The starting design is a 64-residue minibinder whose two helices lie against a largely hydrophobic helix of its target, a CENP-V/GFA domain-containing protein from Marinomonas piezotolerans.

Target sequence: MVTASLFNMMFIIYYILLKMKLFINGGFSMSRYQTSCLCGKVQCSFTLPAAAVVQCHCEHCRRMQGSDYSTWVAVNADQFSIDAGAEHIRDYHFNDRSSKSFCSCCGTSVFGVNGKHFAHHKVLPLGVVKNYSSELKPMVQVYTEDKAEWVHLHEDVPIYNPEK

Starting design: MEEEIKEIKQLLIEAAKLFAQYVAFQGDEKKKKERERIKKALNKLIDKIQRKIEKVMEKMAKNQ

The predicted pose of the binder on its target:
Amino acid sequence: MVTASLFNMMFIIYYILLKMKLFINGGFSMSRYQTSCLCGKVQCSFTLPAAAVVQCHCEHCRRMQGSDYSTWVAVNADQFSIDAGAEHIRDYHFNDRSSKSFCSCCGTSVFGVNGKHFAHHKVLPLGVVKNYSSELKPMVQVYTEDKAEWVHLHEDVPIYNPEK
Amino acid sequence: MEEEIKEIKQLLIEAAKLFAQYVAFQGDEKKKKERERIKKALNKLIDKIQRKIEKVMEKMAKNQ
């Protein structure tokens, strides 16, 4: 009898294989992605492979971004850099493990920390990336039980609904 | 289903060996052609493993 834990393991292995493919195929042409807040004062960068690229439908993410859903790029903290405007970054702590960082000049959320699901990682809203490509296509759609009624999910992107 | 999982495991071991070789040759200009050969083989192997995983996951979804 195969359970949800075996399904989760197959899913994790699938992600690991995607990360391998990105590493071996992407290392020469797309080594570093640049990000910016709306006003341009805060600039960051990151490299691949991502631990995950997640399209999230949960109510928390919808409120945090002011959107009907949001997409996050999770990278190890050592793949991430604040390149300009660190003095303009303010933090809002949701709890002792999770926060958002935003530009004090324009309000743009530029990155965050999710200590529950992505310890030692930075999570970046996909929308702050200047020139993104299919390498940043969502790998998974999560918390779809909270999805806005009018939103249609991508049929070619797996659904994974962890416990809240 | 047990046979399919065993096959996936064997292929993952092979993929790990090719990946280690690819990483070891990274930055070595004398090994550039060998690295490209390993890259092509690894891409094919990963695609094969992913297709097998998709089939296993499809079977699991059918047997809810």

The binder's first helix brings Leu12, Phe19 and Tyr22 against the target stretch from Ile13 to Ile24. Its second runs alongside, with Ile46, Ile53 and Met57 making nonpolar contacts and Asp47 forming a salt bridge to target Lys21. The structures and all effects on binding come from a prediction model's assessment of the interface, not from measurement. Every replacement is made in the binder, on the working design, meaning the best so far.

Problem: What follows from glycine in place of Lys9, serine in place of Ala24 and arginine in place of Lys39?

Solution: Predicted binding is stronger, and this becomes the working design. Arg39 keeps lysine's contact with target Ile24 and adds a hydrogen bond to target Asn25. Positions 9 and 24 make no lasting contact, so arginine is a plausible but unproven cause.

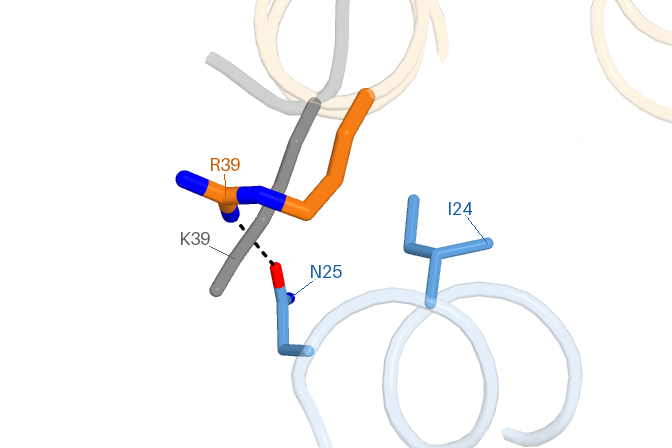
Arginine in place of Lys39 beside target Ile24 and Asn25, with the old side chain gray, the new one orange and target residues blue. Here and below, any dashes link polar atoms that lie close in one sampled model; some don't hold up in repeat predictions, and the text doesn't count them.

Problem: How does the design fare with glycine in place of Asn43, arginine in place of Gln50 and leucine in place of Met57?

Solution: The set is predicted to weaken binding and is dropped. No reliable pose emerges. Glycine cannot keep Asn43's hydrogen bond to target Asn25 and tends to destabilize helices, while arginine brings charge toward target Tyr14 and Leu17; either might contribute.

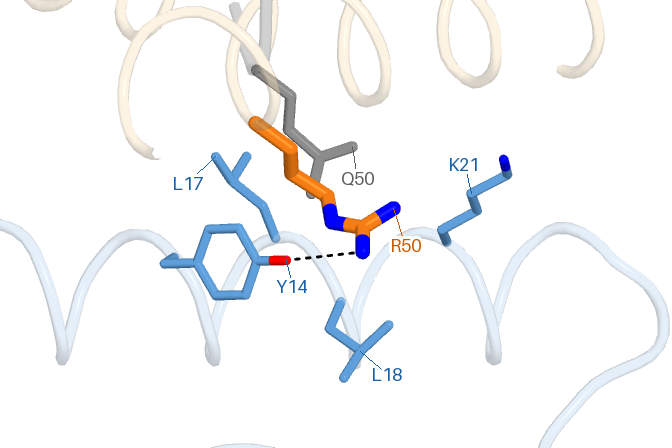
Arginine in place of Gln50, with target Tyr14, Leu17, Leu18 and Lys21.

Problem: What does tryptophan in place of Tyr22 do alone?

Solution: Predicted binding is about the same, so tyrosine stays. Both rings rest against target Phe23 and Ile24. Only tyrosine hydrogen-bonds to the backbone of that isoleucine, suggesting the bond is dispensable.

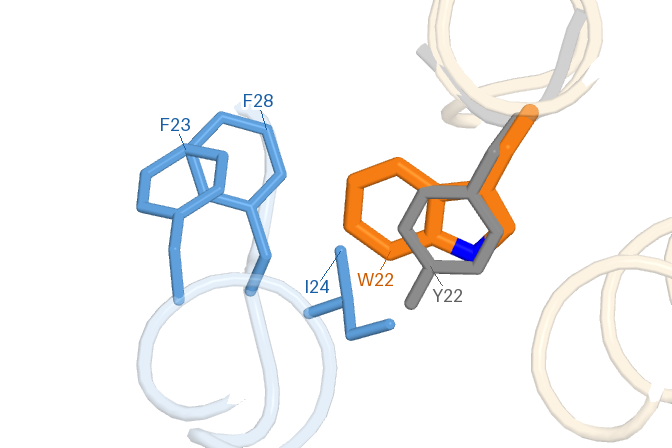
Tryptophan in place of Tyr22, with target Phe23, Ile24 and Phe28.

Problem: What about methionine in place of Leu42, leucine in place of Ile46 and serine in place of Glu54?

Solution: This variant is expected to be a weaker binder and is set aside. Leu46 keeps its partners, but Met42 lacks leucine's contact with target Met20. Serine only grazes target Tyr14, losing glutamate's hydrogen bond, perhaps because it is too short.

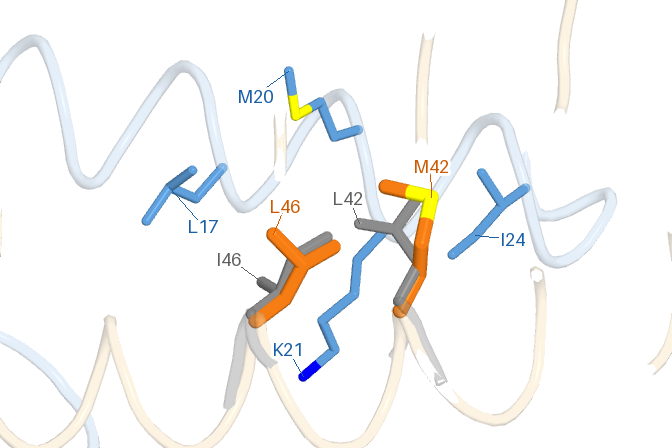
Leucine in place of Ile46 and methionine in place of Leu42, with target Leu17, Met20, Lys21 and Ile24.

Problem: The next trial combines glycine in place of Arg39, methionine in place of Leu42, alanine in place of Asn43 and leucine in place of Gln50. What happens?

Solution: Predicted binding is far weaker, and none is kept. Without a dependable pose, the new contacts are unknown. Both side chains that hydrogen-bonded to target Asn25 are gone, which may account for the loss.

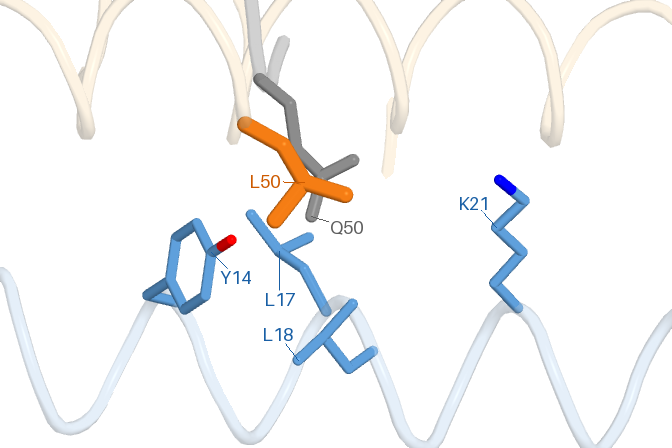
Leucine in place of Gln50, with target Tyr14, Leu17, Leu18 and Lys21.

Problem: What comes of alanine in place of Ile5, arginine in place of Tyr22 and isoleucine in place of Leu42?

Solution: They are predicted to impair binding severely and are discarded. The model cannot place the binder with confidence. Alanine offers target Leu6 less surface, and charged arginine probably suits target Phe23 and Ile24 less well than an aromatic ring.

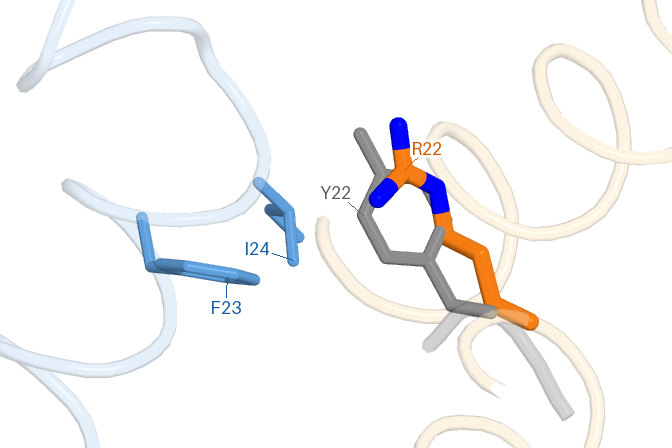
Arginine in place of Tyr22, with target Phe23 and Ile24.

Problem: And tryptophan in place of Tyr22, leucine in place of Gln50 and isoleucine in place of Met60?

Solution: The combination is computed to be favorable, and all three are carried forward. Leu50 gives up a hydrogen bond to the backbone of target Tyr14 but touches Tyr14, Leu17 and now Leu18, a good match for a nonpolar side chain. Ile60 retains target Thr3, Leu6 and Phe7. Tryptophan alone was neutral, hinting that positions 50 or 60 matter, although Leu50 also appeared in a much poorer combination.

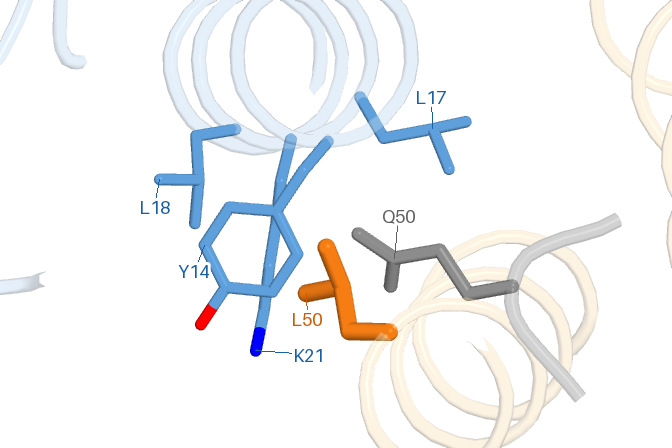
Leucine in place of Gln50, with target Tyr14, Leu17, Leu18 and Lys21.

Problem: How do lysine in place of Phe19, tyrosine in place of Ile60 and tyrosine in place of Gln64 perform?

Solution: Predicted binding weakens, so the working design stands. Lys19 reaches target Met20 but loses Phe23 and Ile24, which a ring presumably covers better. Tyr60 trades target Thr3 and Leu6 for Val2, and Tyr64 finds no regular partner.

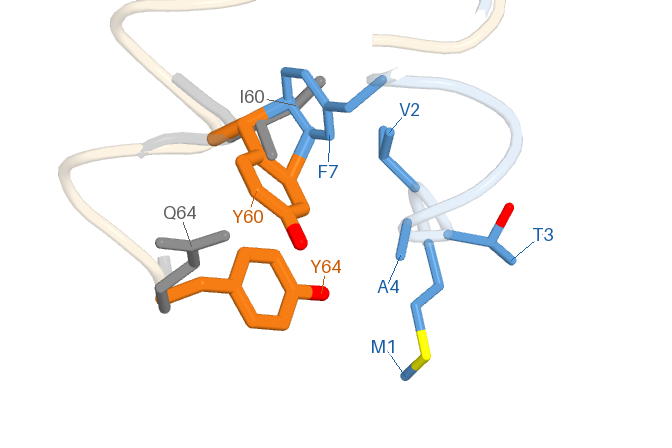
Tyrosine in place of both Ile60 and Gln64, with target Val2, Thr3 and Phe7 among the residues drawn.

Problem: What results from leucine in place of Phe19, isoleucine in place of Leu42, glutamate in place of Asn43 and glycine in place of Glu54?

Solution: These are computed to be unfavorable and are not retained. Positions 42 and 43 keep their contacts. Leu19 loses target Phe23 and Ile24, as lysine did, so being hydrophobic seems insufficient there. Gly54 lets go of target Tyr14.

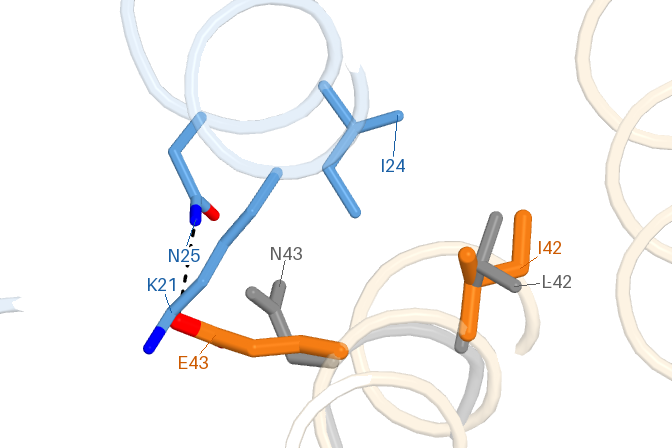
Glutamate in place of Asn43 and isoleucine in place of Leu42, with target Lys21, Ile24 and Asn25.

Problem: What is the effect of arginine in place of Gln10, arginine in place of Ala15, glutamine in place of Val23 and methionine in place of Leu42?

Solution: Together they are predicted to strengthen binding and enter the working design. The pose shifts, and previously idle positions on the first helix engage the target. Arg10 lies against target Tyr160, Arg15 hydrogen-bonds to the backbone of target Ala51, and Gln23 meets target Asn76 and His121 while hydrogen-bonding to Gln79. Binder Leu12 and Ile13 also reach target Val140. Long polar side chains appear to widen the interface, while Met42 simply keeps target Ile24.

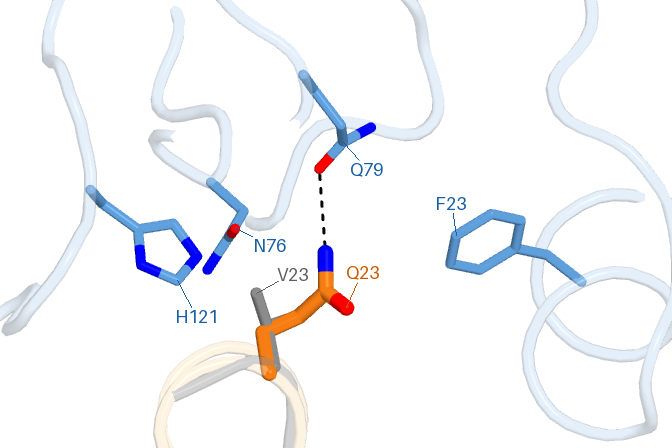
Glutamine in place of Val23, with target Phe23, Asn76, Gln79 and His121.

Problem: What happens with leucine in place of Arg15, proline in place of Lys33 and leucine in place of Met42?

Solution: A weaker binder is expected, and the variant is dropped. Leu15 touches target Met20 but cannot make arginine's hydrogen bond to target Ala51. The binder moves, losing target Val140, Pro158 and Tyr160 contacts. Pro33 is away from the interface but could disturb its helix.

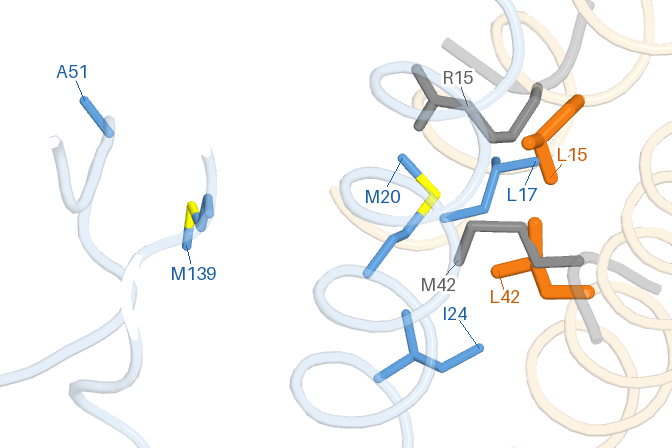
Leucine in place of both Arg15 and Met42, with target Met20, Ile24 and Ala51 among the residues drawn.

Problem: Does isoleucine in place of Leu18 make a difference?

Solution: It is predicted to improve binding and is kept. Neither side chain holds a target contact, so the effect is presumably indirect. Elsewhere, binder Gln23 gains a hydrogen bond to target His121, and binder Asn43 and Met57 regain contact with target Lys21 and Tyr14, respectively.

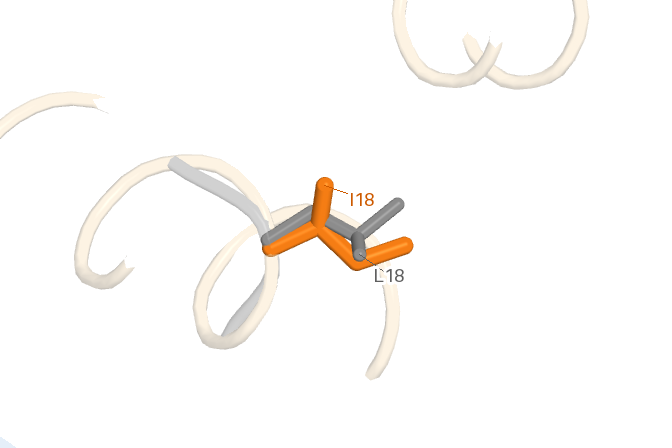
Isoleucine in place of Leu18, with no target residue near enough to be drawn.

Problem: What about tryptophan in place of Gly9, valine in place of Phe19 and lysine in place of Ile60?

Solution: Predicted binding is much weaker, and all are discarded. No trustworthy pose remains. Phe19 now spans target Met20, Phe23, Ile24 and Pro49 through Ala51, probably too much for valine to cover. Tryptophan may crowd target Val140 and Pro158, and lysine brings charge to a mostly nonpolar patch.

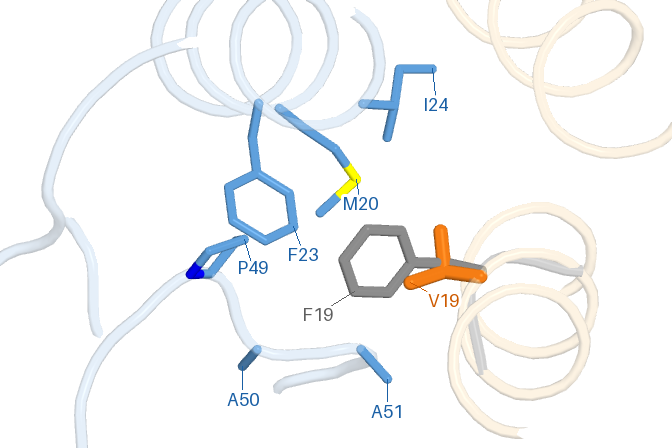
Valine in place of Phe19, with target Met20, Phe23, Ile24, Pro49, Ala50 and Ala51.

Problem: How does the design respond to alanine in place of Glu2, leucine in place of Arg15 and glutamine in place of Leu50?

Solution: The set is computed to be strongly unfavorable and is left behind. Position 2 stays out of contact. Gln50 recovers its hydrogen bond to the backbone of target Tyr14 but loses target Leu18. As before with Leu15, the bond to target Ala51 disappears and the pose shifts, suggesting that Arg15 anchors the first helix.

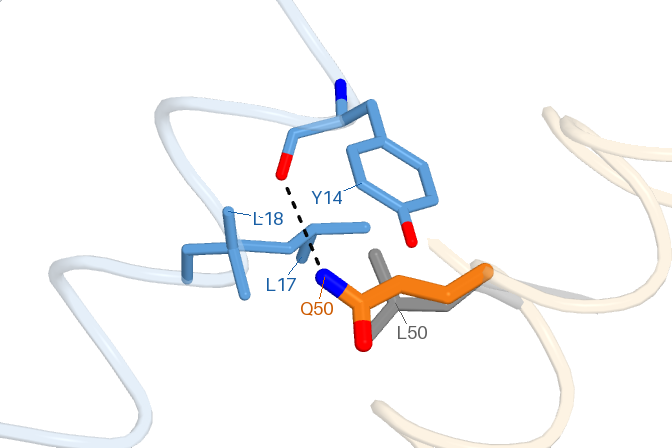
Glutamine in place of Leu50, with target Tyr14, Leu17 and Leu18.

Problem: What does histidine in place of Lys6 do?

Solution: Predicted binding is essentially unchanged, and lysine remains. Histidine hydrogen-bonds to the backbone of target Ile159, which lysine only brushed, while binder Asn43 loses touch with target Lys21. An added hydrogen bond need not bring a net gain.

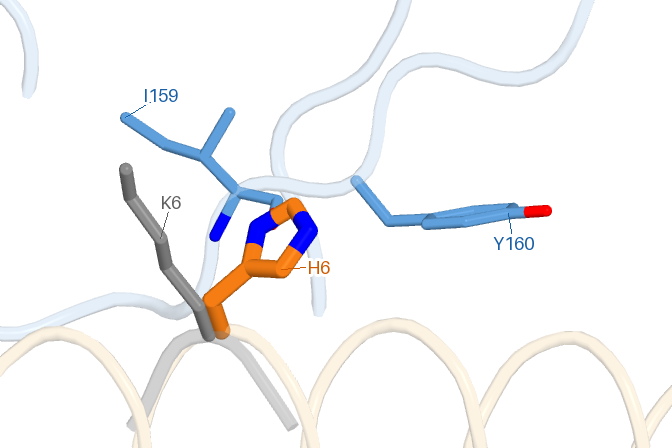
Histidine in place of Lys6, with target Ile159 and Tyr160.

Problem: And tyrosine in place of Met42?

Solution: This replacement is predicted to impair binding, so methionine stays. Tyrosine still meets target Ile24, but binder Phe19 loses both that residue and target Ala50. The bulky ring may displace a useful neighbor.

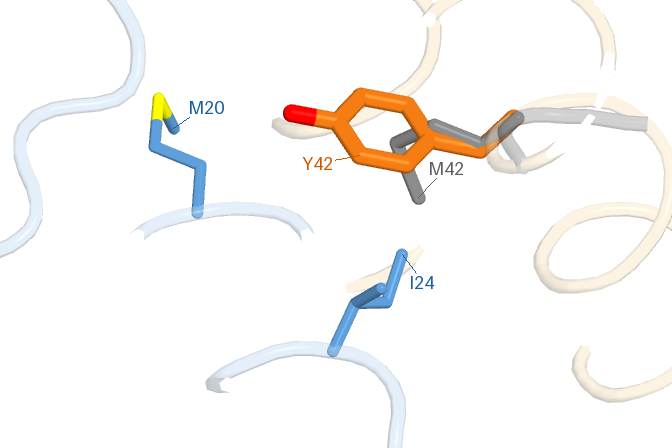
Tyrosine in place of Met42, with target Met20 and Ile24.

Problem: What follows from leucine in place of Phe19, valine in place of Ser24, arginine in place of Leu50 and leucine in place of Met57?

Solution: A far weaker binder is expected, and nothing is carried forward. The model finds no convincing pose. Leu19, Arg50 and Leu57 have each appeared in unfavorable sets, but never alone. Leucine may lack methionine's reach across target Phe7, Met10, Phe11 and Tyr14.

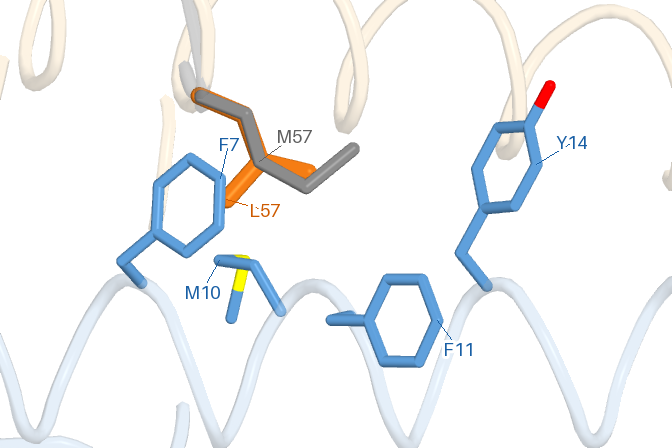
Leucine in place of Met57, with target Phe7, Met10, Phe11 and Tyr14.

Problem: What comes of glutamate in place of Ile5, phenylalanine in place of Leu12, isoleucine in place of Ala20 and leucine in place of Ile53?

Solution: Predicted binding is weaker, and the working design is unchanged. Glu5 loses target Leu6, Phe12 exchanges target Ile13 and Val140 for Met139, and Leu53 loses target Met10 and Ile13. Ile20 adds target Ala51, apparently without compensating. Side-chain shape seems to matter even among hydrophobic residues.

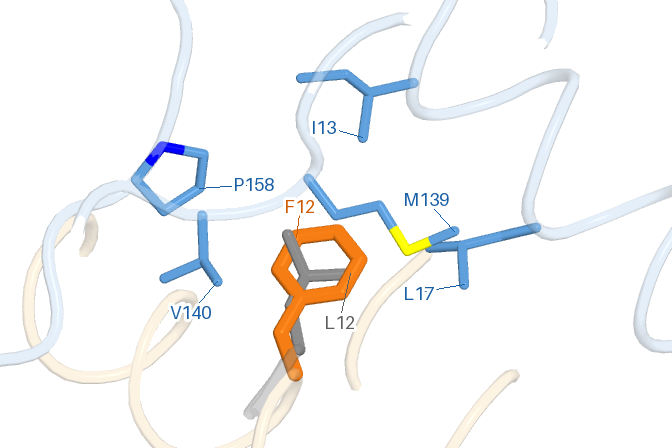
Phenylalanine in place of Leu12, with target Ile13, Leu17, Met139, Val140 and Pro158.

The best design overall is the one completed by isoleucine in place of Leu18. Its modelled interface is confident, and it is predicted to bind far more strongly than the start.

Final design: MEEEIKEIGRLLIERAKIFAQWQSFQGDEKKKKERERIRKAMNKLIDKILRKIEKVMEKIAKNQ

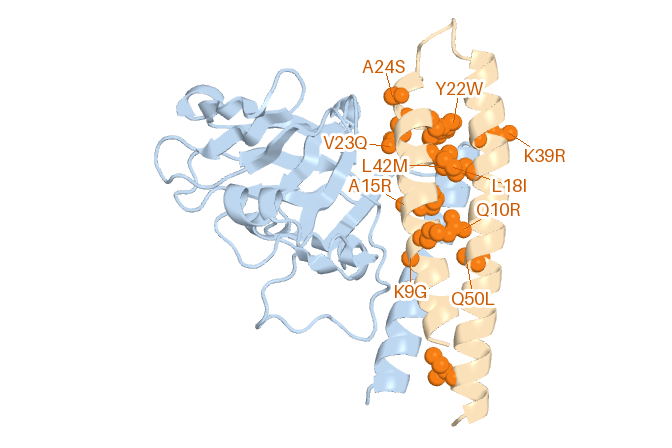
The final complex, with the target pale blue, the binder pale orange and side chains that differ from the start as orange spheres.

The predictions favor nonpolar coverage of the target helix by binder Ile5, Leu12, Ile46, Leu50, Ile53, Met57 and Ile60, with Phe19 and an aromatic residue at 22 against target Phe23 and Ile24. Around this core they favor polar side chains with enough reach: Arg15 to the backbone of target Ala51, Gln23 to target Gln79 and His121, Arg39 and Asn43 to target Asn25, Asp47 to target Lys21, and Glu54 to target Tyr14. They also prefer isoleucine at 18, outside the interface.

They disfavor tyrosine at 42 and, on evidence from combined replacements only, giving up the ring at 19, putting leucine at 15, shortening the side chains at 39 or 54, and placing charge at 5, 22, 50 or 60.